# Shaping a minibinder for a DUF615 protein

The target is a DUF615 domain-containing protein from Betaproteobacteria.

Target sequence: MIRQVTPQEAKPSKSQRKRAMNHLQDLGEALVTLRDNEFARVKLPERLRDAVVACRLIKAHEAKRRQLQYVGRVMRELDETEFRSVLLQLQKFRPVTVSKANEATPSTSSQTSMFPQAGEKTL

Starting binder: PSRLEQLRALLANPPGVESTEQQKRDMRPLMEAIEQMYNAAKSEKDKERILSRGFGMAMHFYEEELEAANQ

The predicted pose of the binder on its target:
């Protein structure tokens, strides 16, 4: 029996937002560093795929690092369904990265997301 | 000028920022990546999507540079 506490007392702190963003960047880095045959097997939302492909094409170290930050921000903008799909697909190739991201994001269910949700607290 | 040329200009000289030669070189690799994606695209719809994404990426590089400078 898992009782979900409402988020009425839990506005994330600046430190919590930074940790969540850092893990999103780690997930983005996992996508960028997939081997070509691994990357061909993942299906990403188009806006994320375009950002990741651009990052994979950049060879210059500083520009690649900046584009990786952008990939992380696109990850933040995904809805819950999109984000879970990315995690499930990455699990096959980067299970440690996905496991750390799940632990660092204090989500106890799919109903808890980085976006405010009105009225929907079940399953 | 074409939308691709407008994107090149944006990345070469971001509005409202005094660019250094180092900053200009840092943004050029992004433009090169976008051009590769644009040239590889097979349909006009995909080319237009890639340009629209490119403008978004360019504006993000600009915003990130301003935020870093203000740290």
């Amino acid at each position: 029996m898992i009782r979900q506490v409402t988020p009425q007392e839990a506005k994330p702190s600046k430190s919590q937002r930074k940790r969540a963003m850092n893990h999103l960047q780690d997930l983005g880095e996992a996508l960028v560093t997939l081997r070509d045959n691994e990357f061909a097997r993942v299906k990403l939302p188009e806006r994320l795929r375009d950002a990741v492909v651009a990052c994979r094409l950049i060879k210059a170290h500083e520009a690649k690092r900046r584009q990786l930050q952008y990939v992380g921000r696109v990850m933040r903008e995904l809805d819950e369904t999109e984000f879970r799909s990315v995690l499930l697909q990455l699990q096959k190739f980067r299970p440690v990265t996905v496991s750390k991201a799940n632990e660092a994001t204090p989500s106890t269910s799919s109903q808890t997301s980085m976006f405010p949700q009105a009225g929907e607290k079940t399953l | 000028p074409s939308r691709l040329e407008q994107l090149r200009a944006l990345l070469a000289n971001p509005p409202g920022v005094e660019s250094t030669e180092q900053q200009k070189r840092d943004m050029r690799p992004l433009m090169e990546a976008i051009e590769q994606m644009y040239n590889a695209a097979k349909s006009e719809k995909d080319k237009e999507r890639i340009l629209s994404r490119g403008f978004g990426m360019a504006m993000h590089f600009y915003e990130e540079e301003l935020e870093a400078a203000n740290q």

All structures and binding outcomes here are computed predictions, with no experiments behind them.

## The helix bearing target Asp50 and Leu57

Problem: Does Ala33→Arg, in the binder's second helix, improve binding, or is it a liability?

Solution: It is predicted to be a serious liability. Ala33 rests against target Ala54 and Leu57, whereas arginine keeps only Leu57 and the binder shifts position. A long, charged side chain probably fits poorly on this close, nonpolar patch. The starting binder remains the working design.

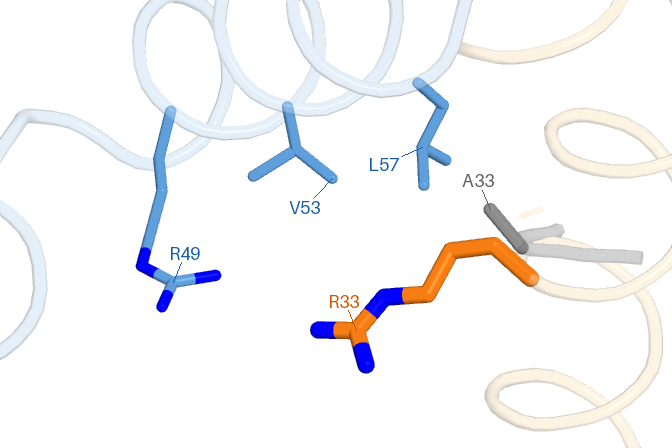
Ala33→Arg, with the old side chain in gray, the new one in orange, and target Arg49, Val53 and Leu57 in blue. In every panel, a dashed line is a polar contact in that particular model; the text follows the consensus of the predictions, so the two can differ.

Problem: True or false: with Ala33→Leu and, in the third helix, Arg53→Lys, the candidate no longer binds as well as the working design.

Solution: True, it is predicted to bind far less well. Binder Arg53 lies against target Arg47 and forms a salt bridge with Asp50, but the candidate cannot be placed reliably, so its contacts are unknown. Crowding at position 33 or a poorer charge pair at 53 could be responsible.

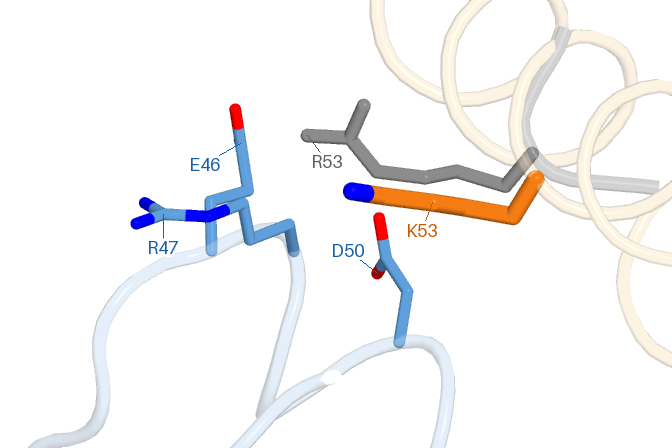
Arg53→Lys, overlaid on the working design's pose, with target Glu46, Arg47 and Asp50.

Problem: Would Met37→His in the second helix, with Glu67→Ser in the third, help or hurt the interaction?

Solution: Hurt, and badly, in the prediction. Met37 spreads across target Asp50, Val53, Ala54 and Leu57. Histidine meets Glu46 and hydrogen-bonds to Asp50, but leaves the nonpolar residues as the binder moves. Binder position 67 has no lasting contact in either form, making the lost methionine the likelier cause.

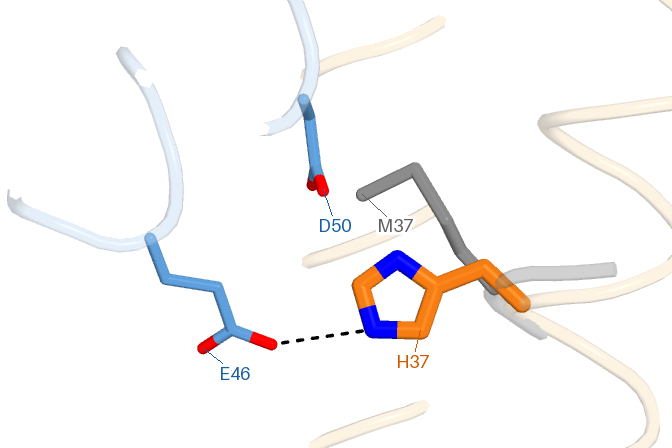
Met37→His near target Glu46 and Asp50, with the old binder overlaid on the new pose.

Problem: Can you tell whether Leu30→Lys in the second helix, with Arg49→Lys in the third, damages the interface?

Solution: Yes, predicted binding suffers greatly. In the working design, Leu30 touches target Ile58, while binder Arg49 pairs with target Glu46 and Asp50. No dependable arrangement emerges for the candidate, so contacts cannot show which change does the harm.

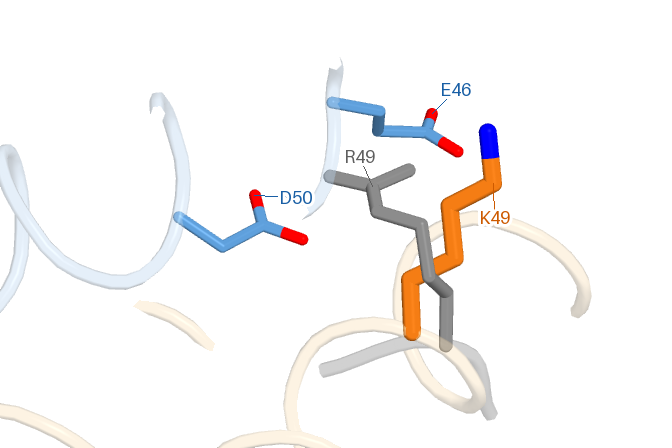
Arg49→Lys, overlaid on the working design's pose, with target Glu46 and Asp50.

## From target Asp50 across to Ala63 and Gln67

Problem: Does combining Arg53→Asn and Phe61→Trp, both in the third helix, improve binding, or is it a liability?

Solution: It improves predicted binding, and both changes enter the working design. Asn53 replaces the salt bridge to target Asp50 with a hydrogen bond. Trp61 keeps phenylalanine's contacts with target Ala63, Arg66 and Gln67, reaches Ile58, and adds a hydrogen bond to Gln67 and a backbone hydrogen bond with Arg66. Nearby, binder His60 gains a hydrogen bond to target Arg73. Tryptophan's broad ring and NH group plausibly suit this partly polar surface, though neither change can claim the gain alone.

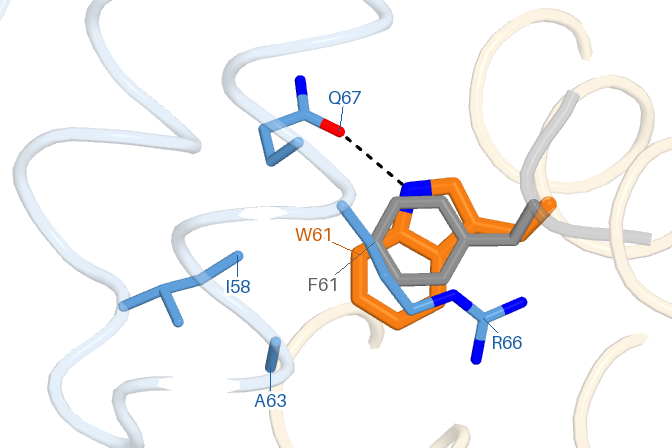
Phe61→Trp among target Ile58, Ala63, Arg66 and Gln67.

Problem: True or false: with Arg49→Met, the candidate no longer binds as well as the working design.

Solution: True, its modelled binding is much weaker. Binder Arg49 lies against target Glu46 and forms a salt bridge with Asp50, while methionine only grazes Asp50. Methionine is long but uncharged, which suggests that length alone cannot satisfy this acidic patch.

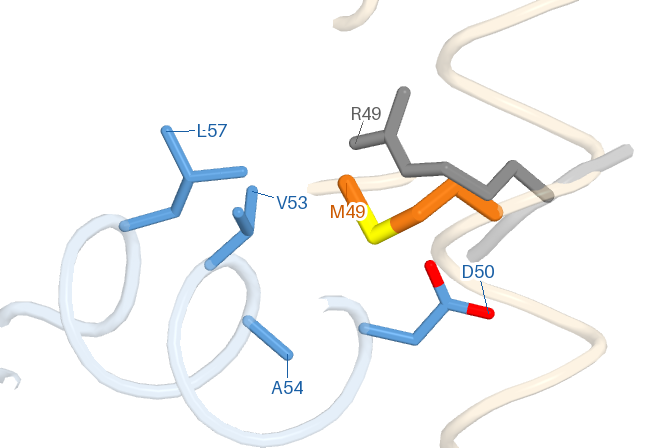
Arg49→Met, with the old binder overlaid on the new pose, and target Asp50, Val53, Ala54 and Leu57.

Problem: Would Pro29→Ile, in the second helix, help or hurt the interaction?

Solution: Help, according to the prediction, and Ile29 joins the working design. Proline touches only target Ala63, whereas isoleucine also reaches Ile58 in the neighbouring loop. Binder Asp26 settles against target Glu62 and Ala63 as well. The branched hydrocarbon probably fills this nonpolar spot better, and replacing proline may also make the helix more regular.

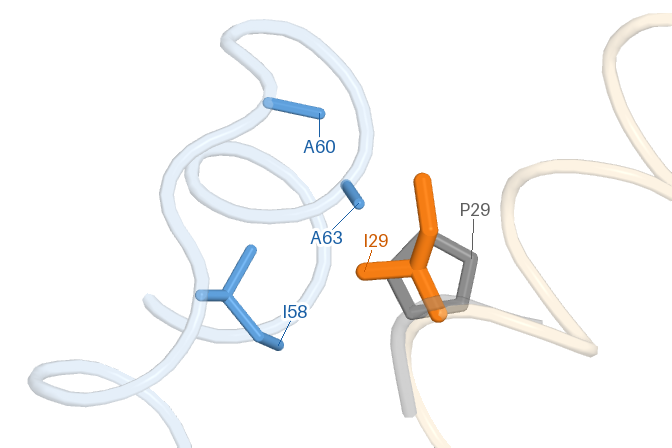
Pro29→Ile beside target Ile58, Ala60 and Ala63.

## The polar rim from target Glu62 to Arg73

Problem: Can you tell whether His60→Tyr and Glu64→Leu, both in the third helix, damage the interface?

Solution: Binding is expected to hold, and the working design stays as it is. Tyrosine gives up histidine's hydrogen bond to target Arg73 but lies along Gln69, Tyr70 and Arg73. Leucine trades a salt bridge with target Arg66 for simple packing. The added surface contact may offset the lost polar bonds.

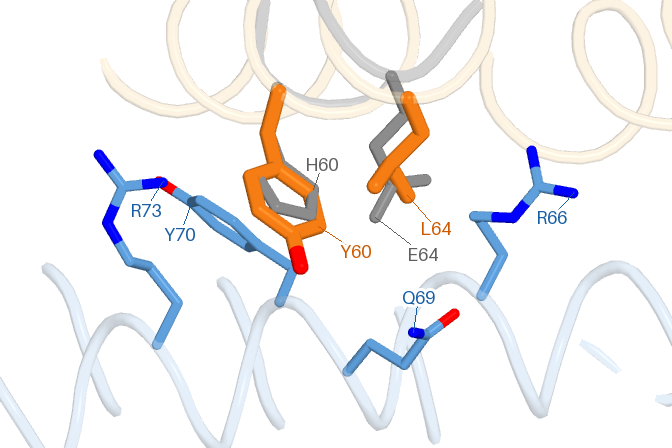
His60→Tyr and Glu64→Leu with target Arg66, Gln69, Tyr70 and Arg73.

Problem: Does Gln22→His, in the second helix, improve binding, or is it a liability?

Solution: Neither; it is predicted to be neutral and is not kept. Glutamine and histidine both just brush target Glu62, so this position seems too peripheral for the swap to matter.

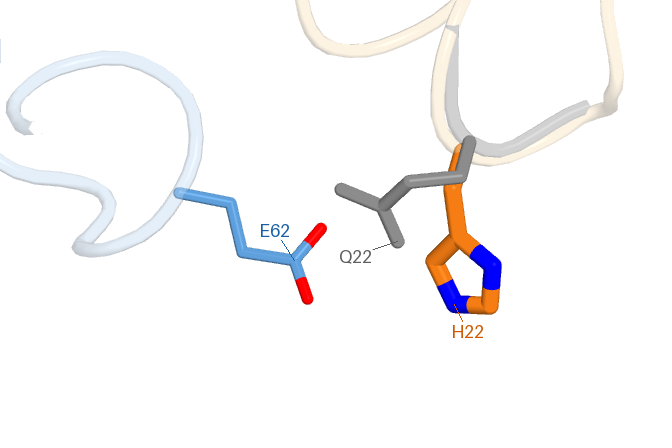
Gln22→His near target Glu62.

## The centre around target Ala54 and Tyr70

Problem: True or false: with Met37→Asn, the candidate no longer binds as well as the working design.

Solution: True, computed binding falls sharply. Of methionine's partners on the target, Asp50, Val53, Ala54 and Leu57, the shorter, polar asparagine retains only Val53. This single change supports what the histidine candidate suggests: the patch appears to need a flexible, nonpolar side chain stretched across it.

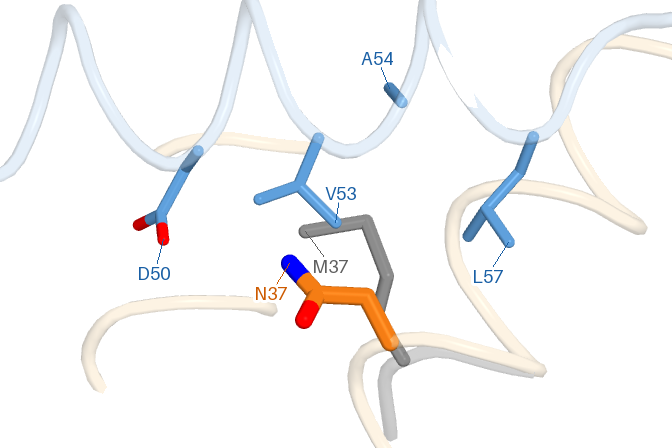
Met37→Asn facing target Asp50, Val53, Ala54 and Leu57.

Problem: Would Arg49→Lys together with His60→Tyr help or hurt the interaction?

Solution: Hurt, by a wide predicted margin. Lysine keeps the salt bridge to target Asp50 but loses Glu46, and tyrosine again swaps the Arg73 hydrogen bond for broader packing. The binder shifts, taking its Ile29 away from target Ile58 and Ala63. Since Tyr60 is tolerated alongside Leu64, suspicion falls on lysine, whose compact charged tip may not replace arginine's broad, flat one.

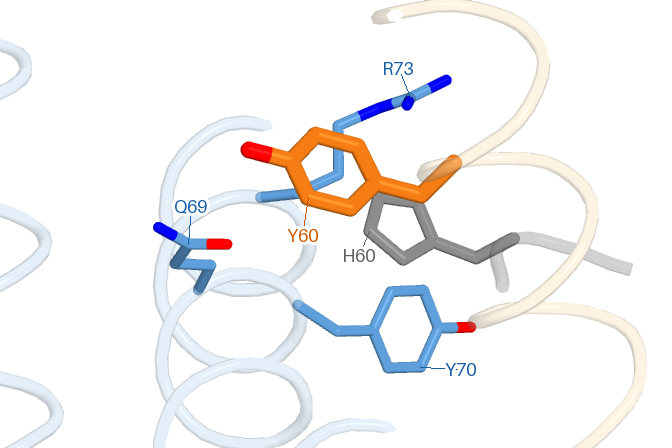
His60→Tyr alongside target Gln69, Tyr70 and Arg73.

Problem: Can you tell whether Met57→Tyr and Glu65→Trp, both in the third helix, damage the interface?

Solution: Yes, binding is expected to suffer. Binder Met57 nestles among target Asp50, Ala51, Ala54, Gln67 and Tyr70. Tyrosine hydrogen-bonds to the backbone of Asp50 and Ala51 but loses Gln67. Trp65 forfeits glutamate's salt bridge to target Arg66 and finds no stable partner. Accommodating either the hydroxyl or the bulky tryptophan might be costly, and this candidate cannot separate them.

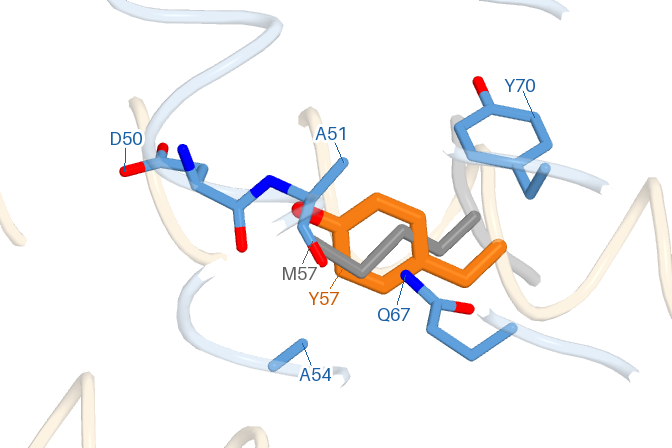
Met57→Tyr among target Asp50, Ala51, Ala54, Gln67 and Tyr70.

## The edges at target Leu57, Glu62 and Arg66

Problem: Does Gln36→Glu, in the second helix, improve binding, or is it a liability?

Solution: Neither; modelled binding is about the same, and Gln36 stays. Both side chains lean on target Leu57. They are nearly identical in shape, so the contact probably depends on their shared carbon stem more than on charge.

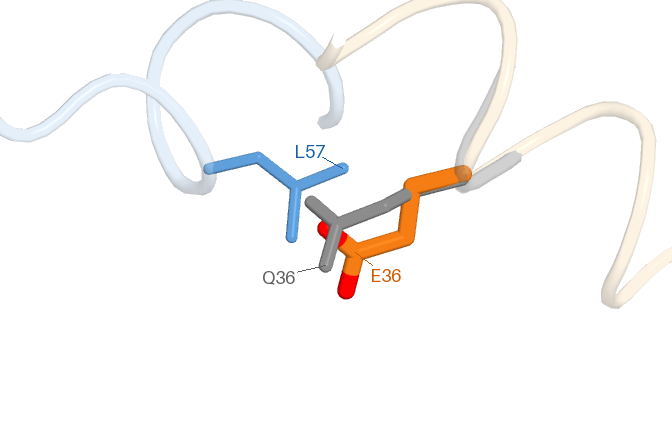
Gln36→Glu beside target Leu57.

Problem: True or false: with Gln22→Lys, the candidate no longer binds as well as the working design.

Solution: False; it is predicted to bind about as well, and is not adopted. Lysine makes fuller contact with target Glu62 than glutamine does, but forms no salt bridge, and binder Asp26 loses its own contact there. An opposite charge at this edge apparently brings little.

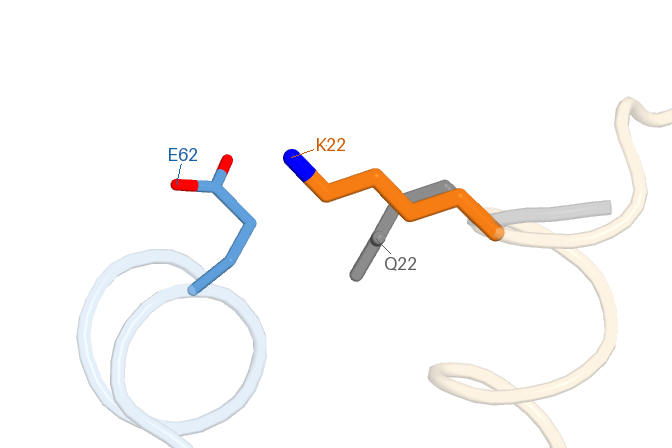
Gln22→Lys next to target Glu62.

Problem: Would Glu65→Gln help or hurt the interaction?

Solution: Neither, really, in the prediction, so Glu65 stays. Glutamine only skims target Arg66, and the salt bridges to that residue from binder positions 64 and 65 disappear. These charge pairs seem dispensable, perhaps because water competes for them. A lost bridge alone is therefore unlikely to explain the setback with Tyr57 and Trp65.

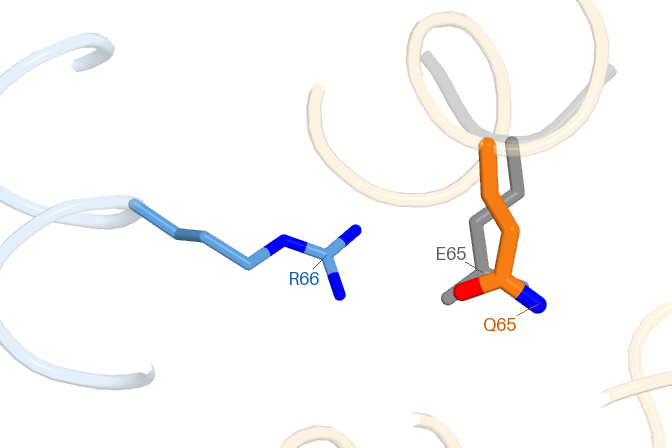
Glu65→Gln beside target Arg66.

## Between the target's helices, around Ile58 and Gln67

Problem: Can you tell whether Arg49→Lys with Trp61→Tyr damages the interface?

Solution: Yes, predicted binding suffers heavily. Lysine touches target Asp50 without arginine's salt bridge. Tyrosine hardly reaches target Arg66, losing tryptophan's hydrogen bonds and its packing against Ala63 and Gln67, and the binder changes position. Two likely anchors are disturbed together, so the blame cannot be divided.

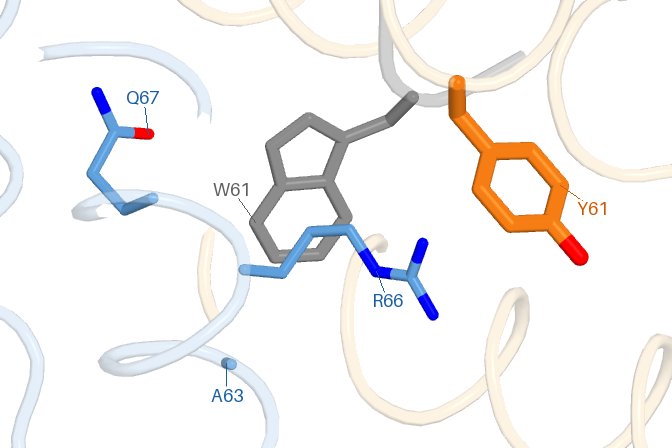
Trp61→Tyr with target Ala63, Arg66 and Gln67.

Problem: Does Met57→Phe improve binding, or is it a liability?

Solution: Neither; it is computed to be neutral, and methionine is retained. Phenylalanine meets the same target residues, Asp50, Ala51, Ala54, Gln67 and Tyr70. A ring evidently fits, which points to the hydroxyl or the accompanying Trp65 as the difficulty in the Tyr57 candidate.

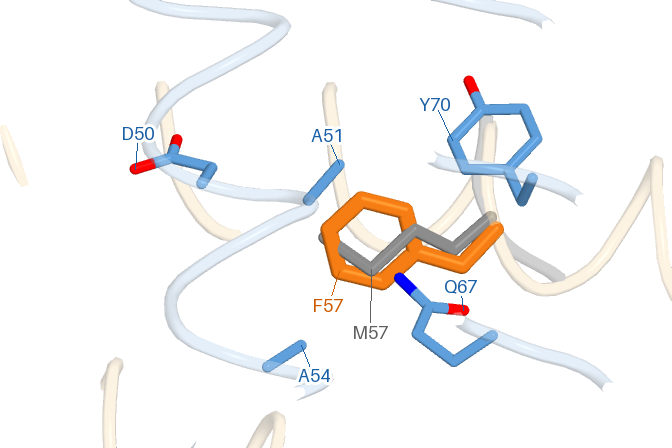
Met57→Phe among target Asp50, Ala51, Ala54, Gln67 and Tyr70.

Problem: True or false: with Ala33→Val, the candidate no longer binds as well as the working design.

Solution: False; predicted binding is about equal, and alanine stays. Ala33 now touches only target Leu57, while valine adds Ala54 and Ile58. There seems to be room for a small branched group, although the contacts do not explain why the extra packing brings no gain.

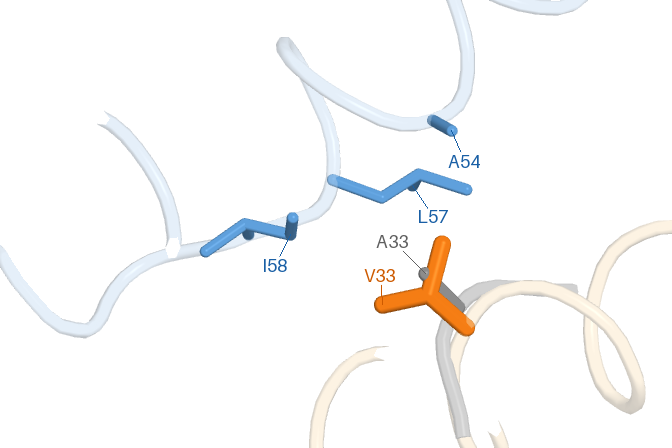
Ala33→Val against target Ala54, Leu57 and Ile58.

## The whole interface

The best design carries Pro29→Ile, Arg53→Asn and Phe61→Trp. Its interface is modelled with confidence, and its predicted binding is far better than that of the starting binder.

Final binder: PSRLEQLRALLANPPGVESTEQQKRDMRILMEAIEQMYNAAKSEKDKERILSNGFGMAMHWYEEELEAANQ

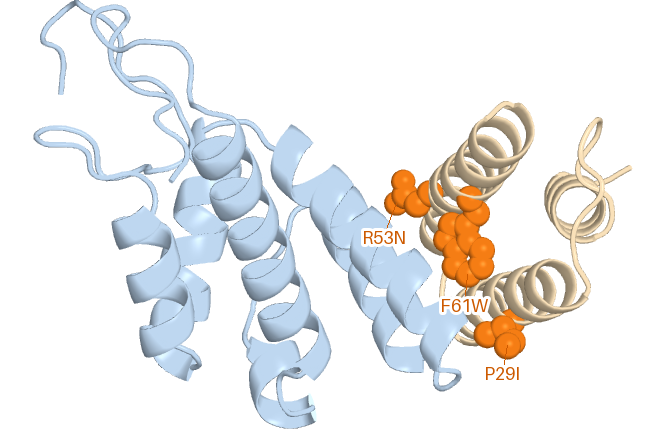
The final complex, with the target in pale blue, the binder in pale orange and the changed side chains as orange spheres.

The predictions favor a binder that covers the target's nonpolar centre and holds the polar groups on either side. In the second helix, that means isoleucine at 29 against target Ile58 and Ala63, a small residue such as alanine or valine at 33, and methionine at 37 across target Val53, Ala54 and Leu57. In the third helix, they favor arginine at 49 facing target Glu46 and Asp50, methionine or phenylalanine at 57, and the combination of Asn53 and Trp61, which hydrogen-bond to target Asp50 and Gln67 respectively.

Binder positions 22, 36, 60, 64 and 65 tolerate some substitutions without predicted benefit. The predictions argue against a long, charged residue at 33, a polar one at 37, and the pairing of Tyr57 with Trp65. They also discourage replacing binder Arg49: every candidate that does so fares much worse, even with lysine, although lysine is only ever tried alongside another change.